Q: Which surface of the target does this nanobody cover?

A: A helical face of tubulin-specific chaperone A, from the CS clade, where charged side chains lie among a few aromatic and aliphatic ones. The structures and binding changes discussed here are all computed predictions, not observations.

Q: Here is the target: MSSTAELIKQCKVKTASVKRLHKEFLYYEKERDREQARVDKMKADNADASDLKQAENVLQESAMMIPQTRQRLEAAVAELQSFVSENEEDVKDTEELTAAKEMLAEIEKLFK

And the starting nanobody: QVQLVESGGGLVQAGDSLRLSCAASGRITRRDAFGWFRQALGKEREFVAVITWGGGFTYYTDSVKGRFTISRDNAKNTVYLQMNSLKPEDTAVYYCARALDYLNDSLEGEAGYDYWGQGTQVTVSS

Folding the sequences together gives this model.
């Protein structure tokens, strides 16, 4: 059985993980878009085939990170939701619980 | 065998800058992540910043945003923490940590990391 101090620490870490994974997901979306534009310009400019292949590999790697990061974000959200459901009374009236609930509410708006 | 060796700590005055280095041995893959943590005297070790090796994504704790920059040099297997506008409250032992598969771990907690360096002391006098 975890102490109240340990539960508050877990709440803070789980909330930070959701926040980080959300930012990371958006980062990879922007990276993918930037790399797609680079590839498109290289094709339009008839760039060297070796250079184009390199750019396409970078684009593919960026695109692969999106579904992986989304899956991890969804898992982190589920973990935070379960944590709050199980431990809310034990950590009530804390800034950490408030932040966790705000983060969950924000994420739900984004995923509808 | 994986080792992490921090360097670059020291005694500086408030407002100064320092650059910490973390040299990693062994093979590094795209799924590795490197973090910096710090521990002030009498306090728990706390997250400072993380960088993913493959994508170069960075994330910072709120108290260091805008002042600290984490970066990497893939050719040297080295992670850096550039610390600008240092404050006395930044005084701590700074630890480098490595997560071998960051896609499965929380990077903001100590439990997310597999290997730790020995730490380097940063002291900021007023």
């Amino acid at each position: 059985m975890s102490s109240t101090a340990e539960l508050i620490k877990q709440c803070k870490v789980k909330t930070a993980s959701v926040k980080r994974l959300h930012k990371e997901f958006l980062y990879y979306e922007k990276e993918r878009d930037r790399e797609q534009a680079r590839v498109d310009k290289m094709k339009a400019d008839n760039a060297d085939a070796s250079d184009l292949k390199q750019a396409e590999n970078v684009l593919q790697e960026s695109a692969m990170m999106i579904p992986q990061t989304r899956q991890r974000l969804e898992a982190a959200v589920a973990e935070l939701q379960s944590f709050v459901s199980e431990n809310e009374e034990d950590v009530k009236d804390t800034e950490e619980l408030t932040a966790a609930k705000e983060m969950l509410a924000e994420i739900e708006k984004l995923f509808k | 065998q994986v080792q992490l060796v921090e360097s670059g700590g020291g005694l500086v005055q408030a407002g100064d800058s320092l650059r910490l280095s973390c040299a990693a041995s062994g093979r590094i893959t795209r799924r590795d992540a490197f973090g910096w943590f710090r521990q002030a005297l009498g306090k728990e070790r706390e997250f400072v910043a993380v960088i993913t090796w493959g994508g170069g994504f960075t994330y910072y704790t709120d108290s260091v945003k805008g002042r600290f920059t984490i970066s990497r040099d893939n050719a040297k297997n080295t992670v850096y923490l550039q610390m600008n506008s240092l404050k006395p409250e930044d005084t701590a032992v700074y630890y480098c940590a490595r997560a071998l598969d960051y896609l499965n771990d929380s990077l903001e907690g100590e439990a997310g990391y597999d290997y730790w360096g020995q730490g380097t002391q940063v002291t900021v006098s007023s």

Numbering runs sequentially along each chain, not by an antibody scheme. Where do they meet?

A: The binder's CDR1 reaches target E61, CDR2 lies against the target helix from R20 to Y27, and CDR3 spans target S17, R20, Y28 and R72. Each step swaps binder residues in the parent sequence, meaning the best design so far.

Q: Binder F57, in CDR2, rests against target R20, K23, E24 and Y27. If F57L were built, would it outbind the parent sequence?

A: Probably not; it is predicted to fall short. No reliable pose emerges. Leucine may cover this stretch of helix less well than a flat ring.

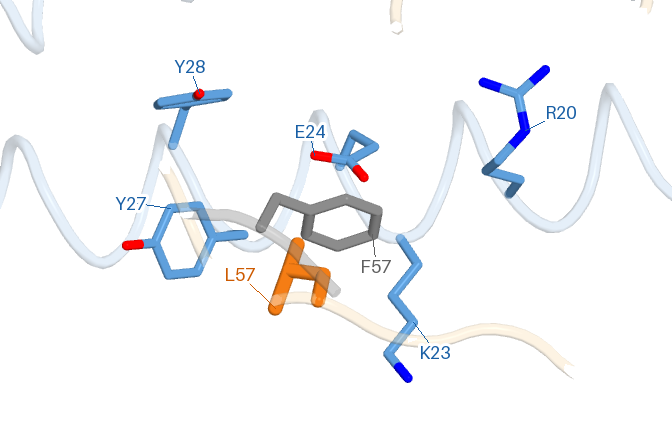
F57L near target R20, K23, E24 and Y27, with the old side chain gray, the new one orange and target residues blue. Dashes in these pictures mark polar contacts in a single prediction; the text goes by what most predictions agree on, which may be fewer bonds.

Q: In CDR3, Y102 hydrogen-bonds to target Y28, and both Y102 and D105 make backbone hydrogen bonds with target R72. Any benefit from Y102S/D105S?

A: Yes, a predicted benefit, and both swaps are kept. S102 grazes target R20 and E24, while S105 makes a backbone hydrogen bond with target S17, which binder S106 releases. Binder L103 gains packing against target M65 and T69, and binder N104 a backbone bond with target R20. Smaller side chains may let the loop settle, though neither swap can be credited alone.

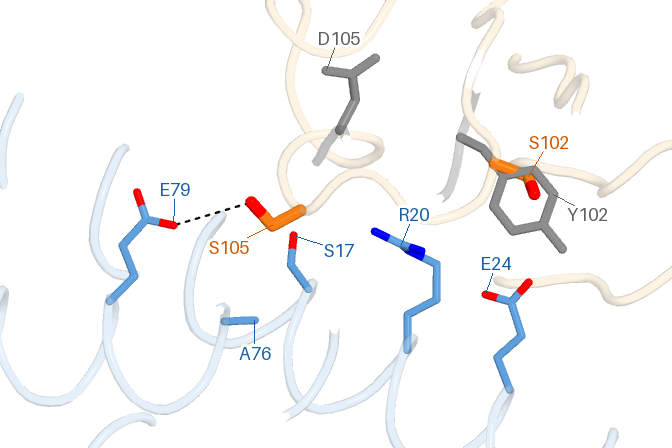
Y102S/D105S near target S17, R20 and E24, with the old binder laid onto the new pose.

Q: In CDR1, T29 has no lasting contact, while R31 hydrogen-bonds to target Q68 and sits near target R72. Good or bad for binding: T29S/R31Y?

A: Good, as modelled, so both join the parent sequence. S29 stays free, and Y31 brushes target M65 and Q68. Relieving repulsion between two arginines is plausible, but the swaps aren't separated.

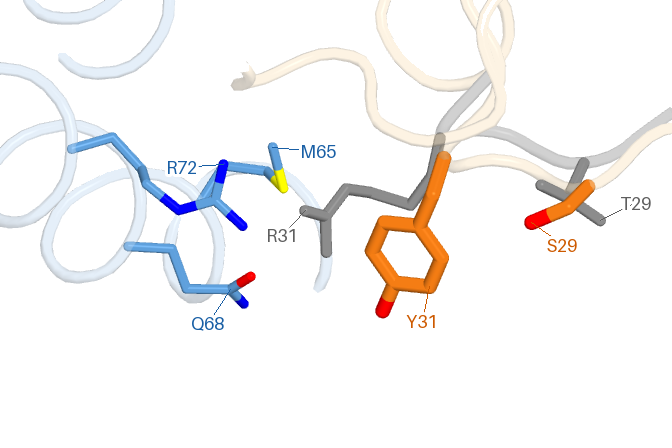
T29S/R31Y with target M65, Q68 and R72.

Q: In CDR3, N104 has its backbone bond with target R20, and G109 skims target V13. What's N104D/G109E likely to do to binding?

A: Likely diminish it greatly. The nanobody adopts another pose, with D104 salt-bridged to target K30 and R34 and E109 lacking a steady partner. The added negative charge may favor that basic patch over the original site.

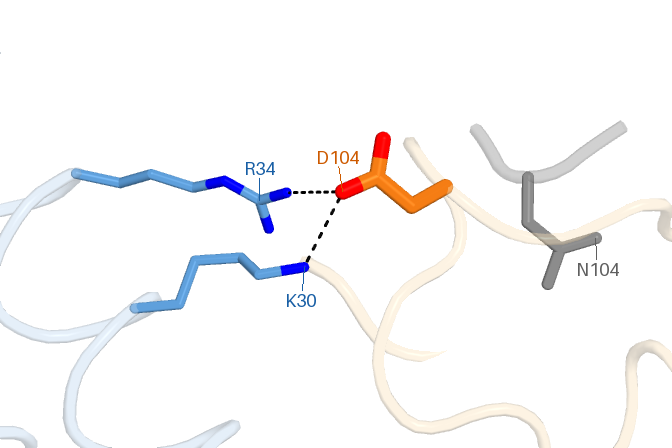
N104D with target K30 and R34, the old binder overlaid on the new pose.

Q: Binder L103 nestles among target M65, Q68, T69 and R72, with a backbone bond to the last. What happens if we go with L103G?

A: Predicted binding gets weaker. G103 hardly reaches target R72, and a new hydrogen bond from binder T52 to target Y28 apparently cannot replace the lost packing.

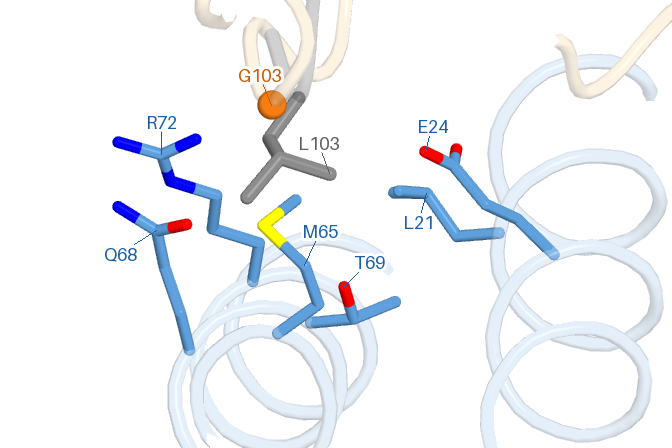
L103G with target M65, Q68, T69 and R72.

Q: L103 stays in that niche, then, and binder S105 hydrogen-bonds to target S17 and E79. Would L103W/S105R beat the parent sequence?

A: Probably not; it is expected to fall far short, with no dependable pose. Either larger side chain could crowd the interface, and arginine might also repel the target's nearby arginines.

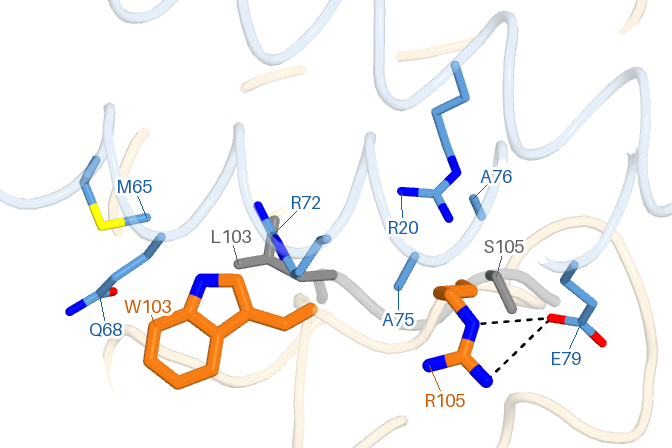
L103W/S105R with target R20, M65, R72 and E79.

Q: G54, in CDR2, has no steady target contact. Any benefit from G54L?

A: None; it's a predicted liability. L54 does lean on target M65, so the contacts don't explain the loss. Perhaps the loop needs glycine's flexibility.

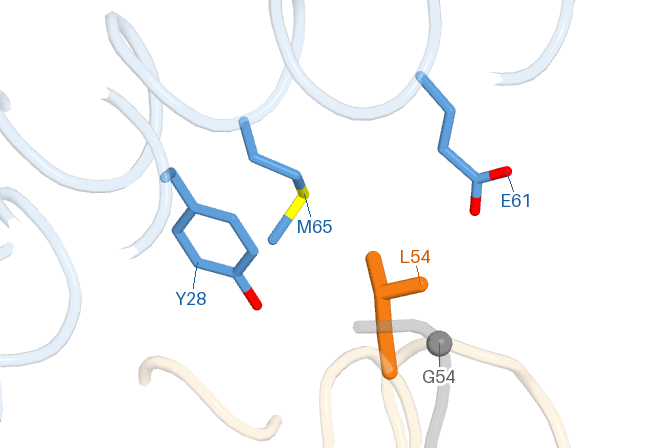
G54L with target Y28, E61 and M65.

Q: In CDR1, I28 has no regular partner, and R30 salt-bridges to target E61. Is I28T/R30S good or bad?

A: Bad, by prediction. Neither new residue holds the target, and binder S105 loses its bond to target E79. The missing salt bridge may matter, though I28T could contribute.

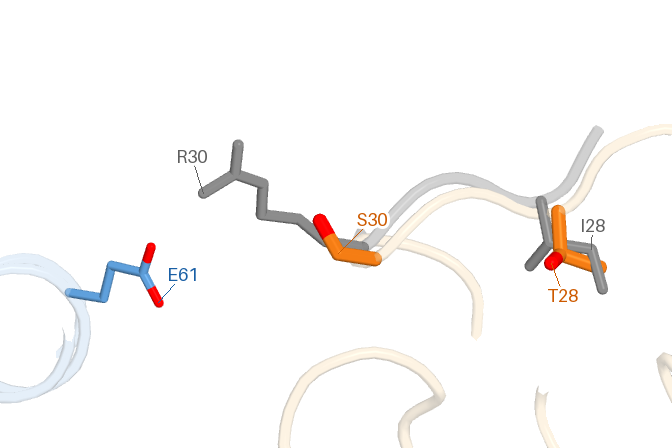
I28T/R30S with target E61.

Q: Binder F57 covers target R20, K23, E24 and Y27, while L107 in CDR3 presses on target R20. What's F57Y/L107S likely to do?

A: Likely weaken binding sharply. The variant can't be placed with confidence. The extra hydroxyl, the lost leucine packing or both could be responsible.

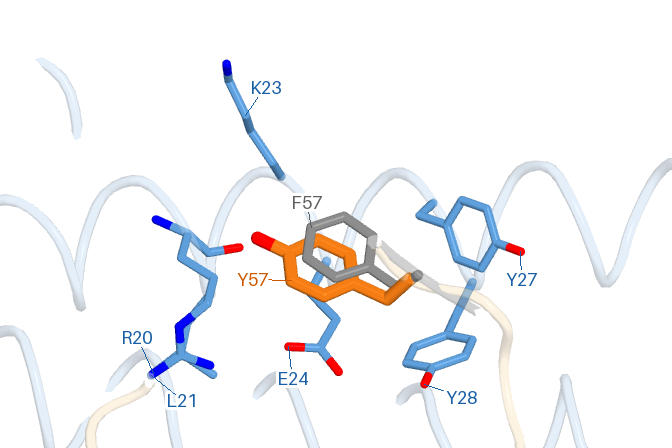
F57Y laid onto the earlier pose, near target R20, K23, E24 and Y27.

Q: With binder R30 paired to target E61 and binder F57 on that same patch, what happens with R30K/F57L?

A: Computed binding weakens. K30 keeps the bridge and binder Y31 gains contacts with target E61 and M65, but L57 retains only target E24 and Y27. Hydrogen bonds from binder G55 to target Y27 and binder S105 to target E79 also disappear. This fits the earlier loss from F57L alone.

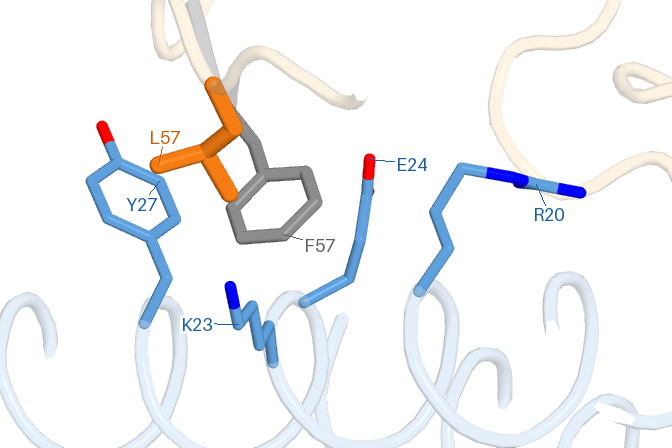
F57L with target R20, K23, E24 and Y27.

Q: Binder L103 sits by target M65 and R72. E108, also in CDR3, touches target A16, hydrogen-bonds to target S17 and salt-bridges to target R20. Would L103W/E108F outbind the parent sequence?

A: Probably not; it trails badly in the prediction and has no trustworthy pose. Phenylalanine cannot make glutamate's polar bonds, and tryptophan may overfill the niche.

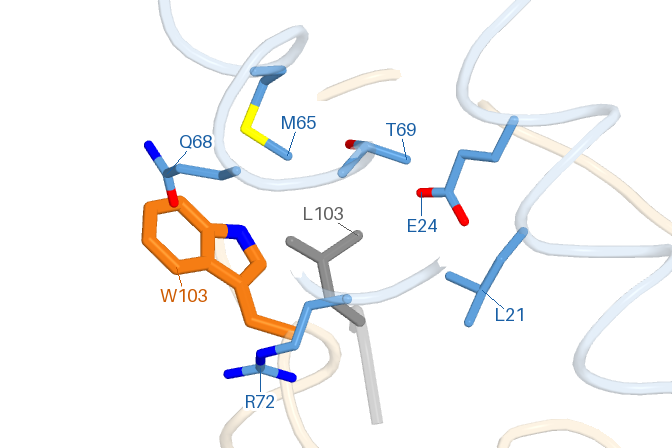
L103W laid onto the earlier pose, among target M65, Q68, T69 and R72.

Q: V50, in CDR2, just grazes target R20, the backbone partner of binder N104. Any benefit from V50W/N104D?

A: None; it's a severe predicted liability. The pose is too uncertain to give contacts, leaving both bulk and charge as suspects.

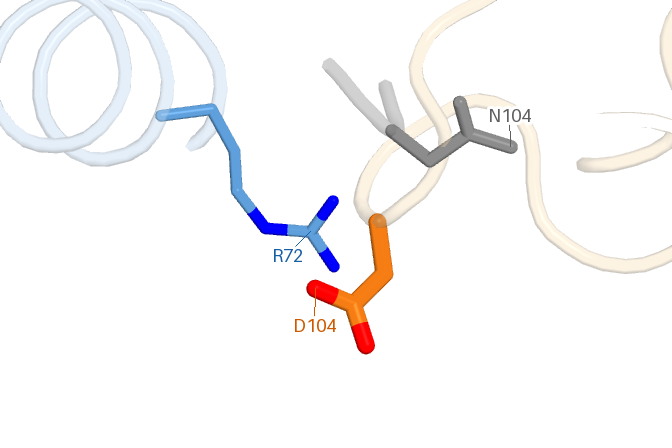
N104D laid onto the earlier pose, near target R72.

Q: And N104D alone, at that backbone link to target R20: good or bad?

A: Very bad, as computed. The pose changes, and D104 again pairs with target K30 and R34. This swap is enough for a large loss, so new salt bridges need not mean a better design.

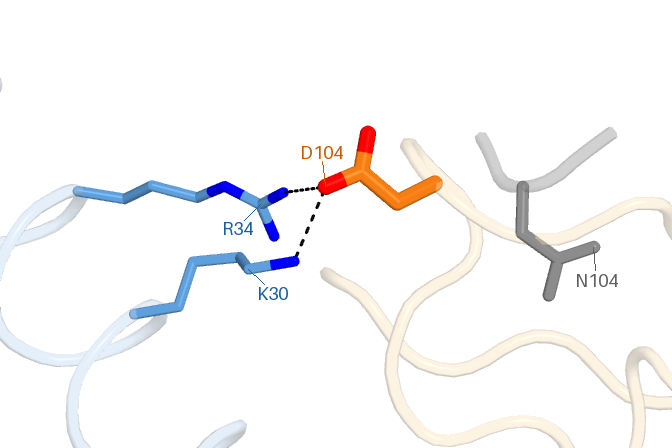
N104D with target K30 and R34, the old binder superimposed on the new pose.

Q: What's N104S likely to do at that same link?

A: Likely enhance binding, and it enters the parent sequence. S104 keeps the backbone bond with target R20, so the contacts leave the gain unexplained. A small neutral side chain may suit the loop's shape.

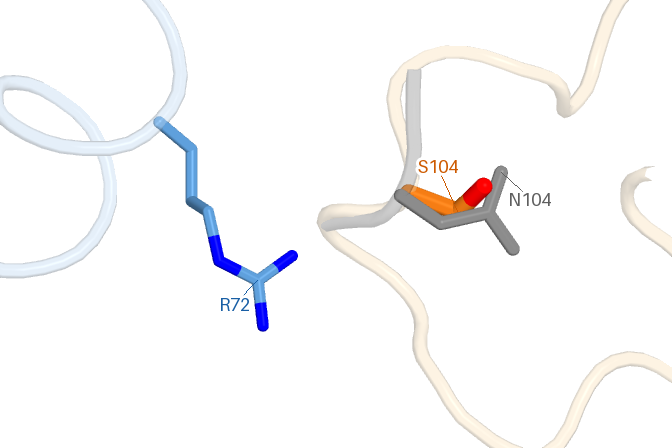
N104S beside target R72.

Q: Binder S102 lightly touches target R20 and E24. What happens with S102L?

A: Predicted binding gets much weaker, and no clear pose remains. A branched, oily side chain may fit poorly beside those charged residues.

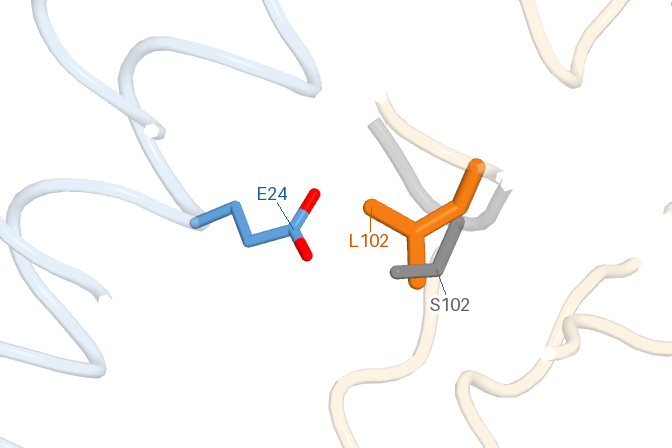
S102L laid onto the earlier pose, beside target E24.

Q: Take that same S102, plus binder L103 in its niche by target M65 and R72. Would S102F/L103G beat the parent sequence?

A: Probably not; it is modelled as far weaker, without a settled pose. It removes leucine packing that already seems useful and adds a hydrophobic ring in polar surroundings.

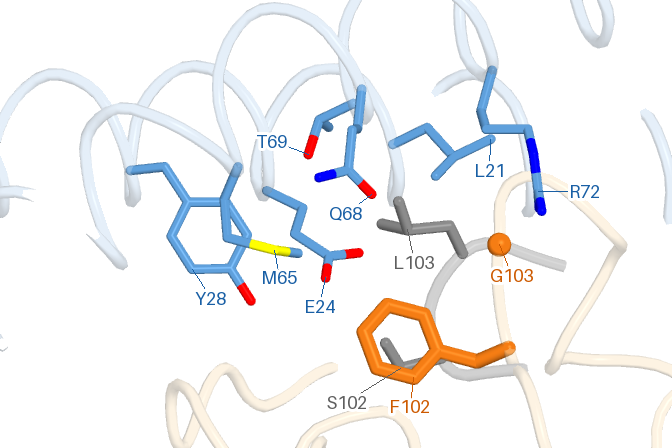
S102F/L103G laid onto the earlier pose, near target E24, Y28, M65 and R72.

Q: In CDR2, T52 skims target E24 and Y28, while Y59 lies on target K19, R20 and K23. Any benefit from T52V/Y59H?

A: None; a loss is predicted. V52 keeps the light contacts, but H59 packs only against target R20. That reduced coverage may outweigh binder Y31 gaining target M65 and binder K65 escaping the like charge of target K23, though T52V could share the blame.

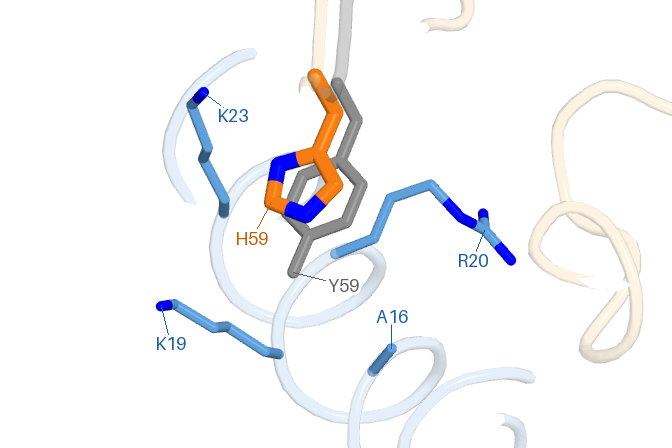
Y59H with target K19, R20 and K23.

Q: Binder L103 lies against target M65, Q68, T69 and R72, and binder L107 against target R20. Good or bad: L103E/L107Q?

A: Very bad in the prediction, with no convincing pose. Although both leucines neighbor arginines, these sites may reward nonpolar packing more than polar partners.

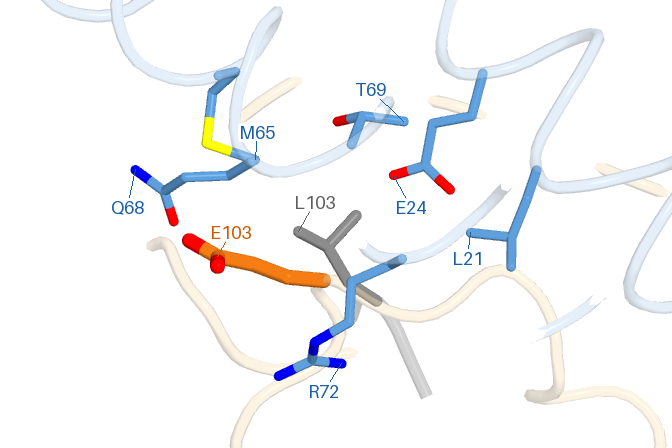
L103E laid onto the earlier pose, among target M65, Q68, T69 and R72.

Q: Which design comes out best overall?

A: The one carrying T29S/R31Y/Y102S/N104S/D105S, predicted to bind far better than the start through a confidently modelled interface: QVQLVESGGGLVQAGDSLRLSCAASGRISRYDAFGWFRQALGKEREFVAVITWGGGFTYYTDSVKGRFTISRDNAKNTVYLQMNSLKPEDTAVYYCARALDSLSSSLEGEAGYDYWGQGTQVTVSS

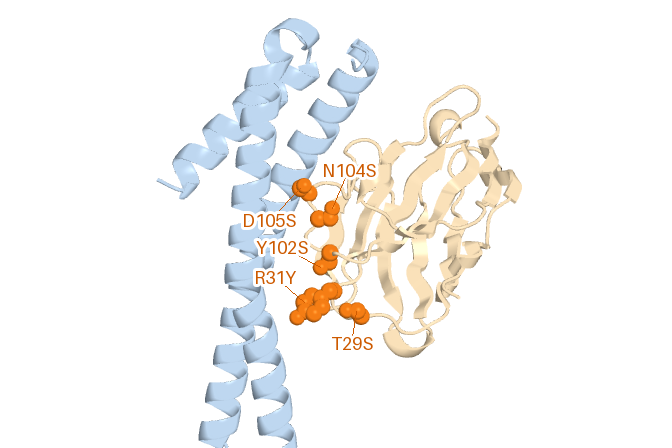
The final complex, with the target pale blue, the binder pale orange and side chains that differ from the start as orange spheres.

Q: So what does this target want from a binder?

A: The predictions favor aromatic F57 and Y59 over the target helix from K19 to Y27, and a medium-sized hydrophobic L103 among target M65, Q68, T69 and R72. Around that leucine they favor small neutral serines at binder positions 102, 104 and 105, the last two held by backbone hydrogen bonds.

They also support keeping binder L107 and E108 against target R20, and leaving binder position 31 uncharged near target R72, though that evidence comes from paired swaps. Salt bridges from binder E44 to target K9 and binder D101 to target R72 appear in the final model but are untested.

They disfavor aspartate at binder position 104, leucine at 54, 57 or 102, and glycine at 103. Pairs that put tryptophan or glutamate at 103 also fare very poorly.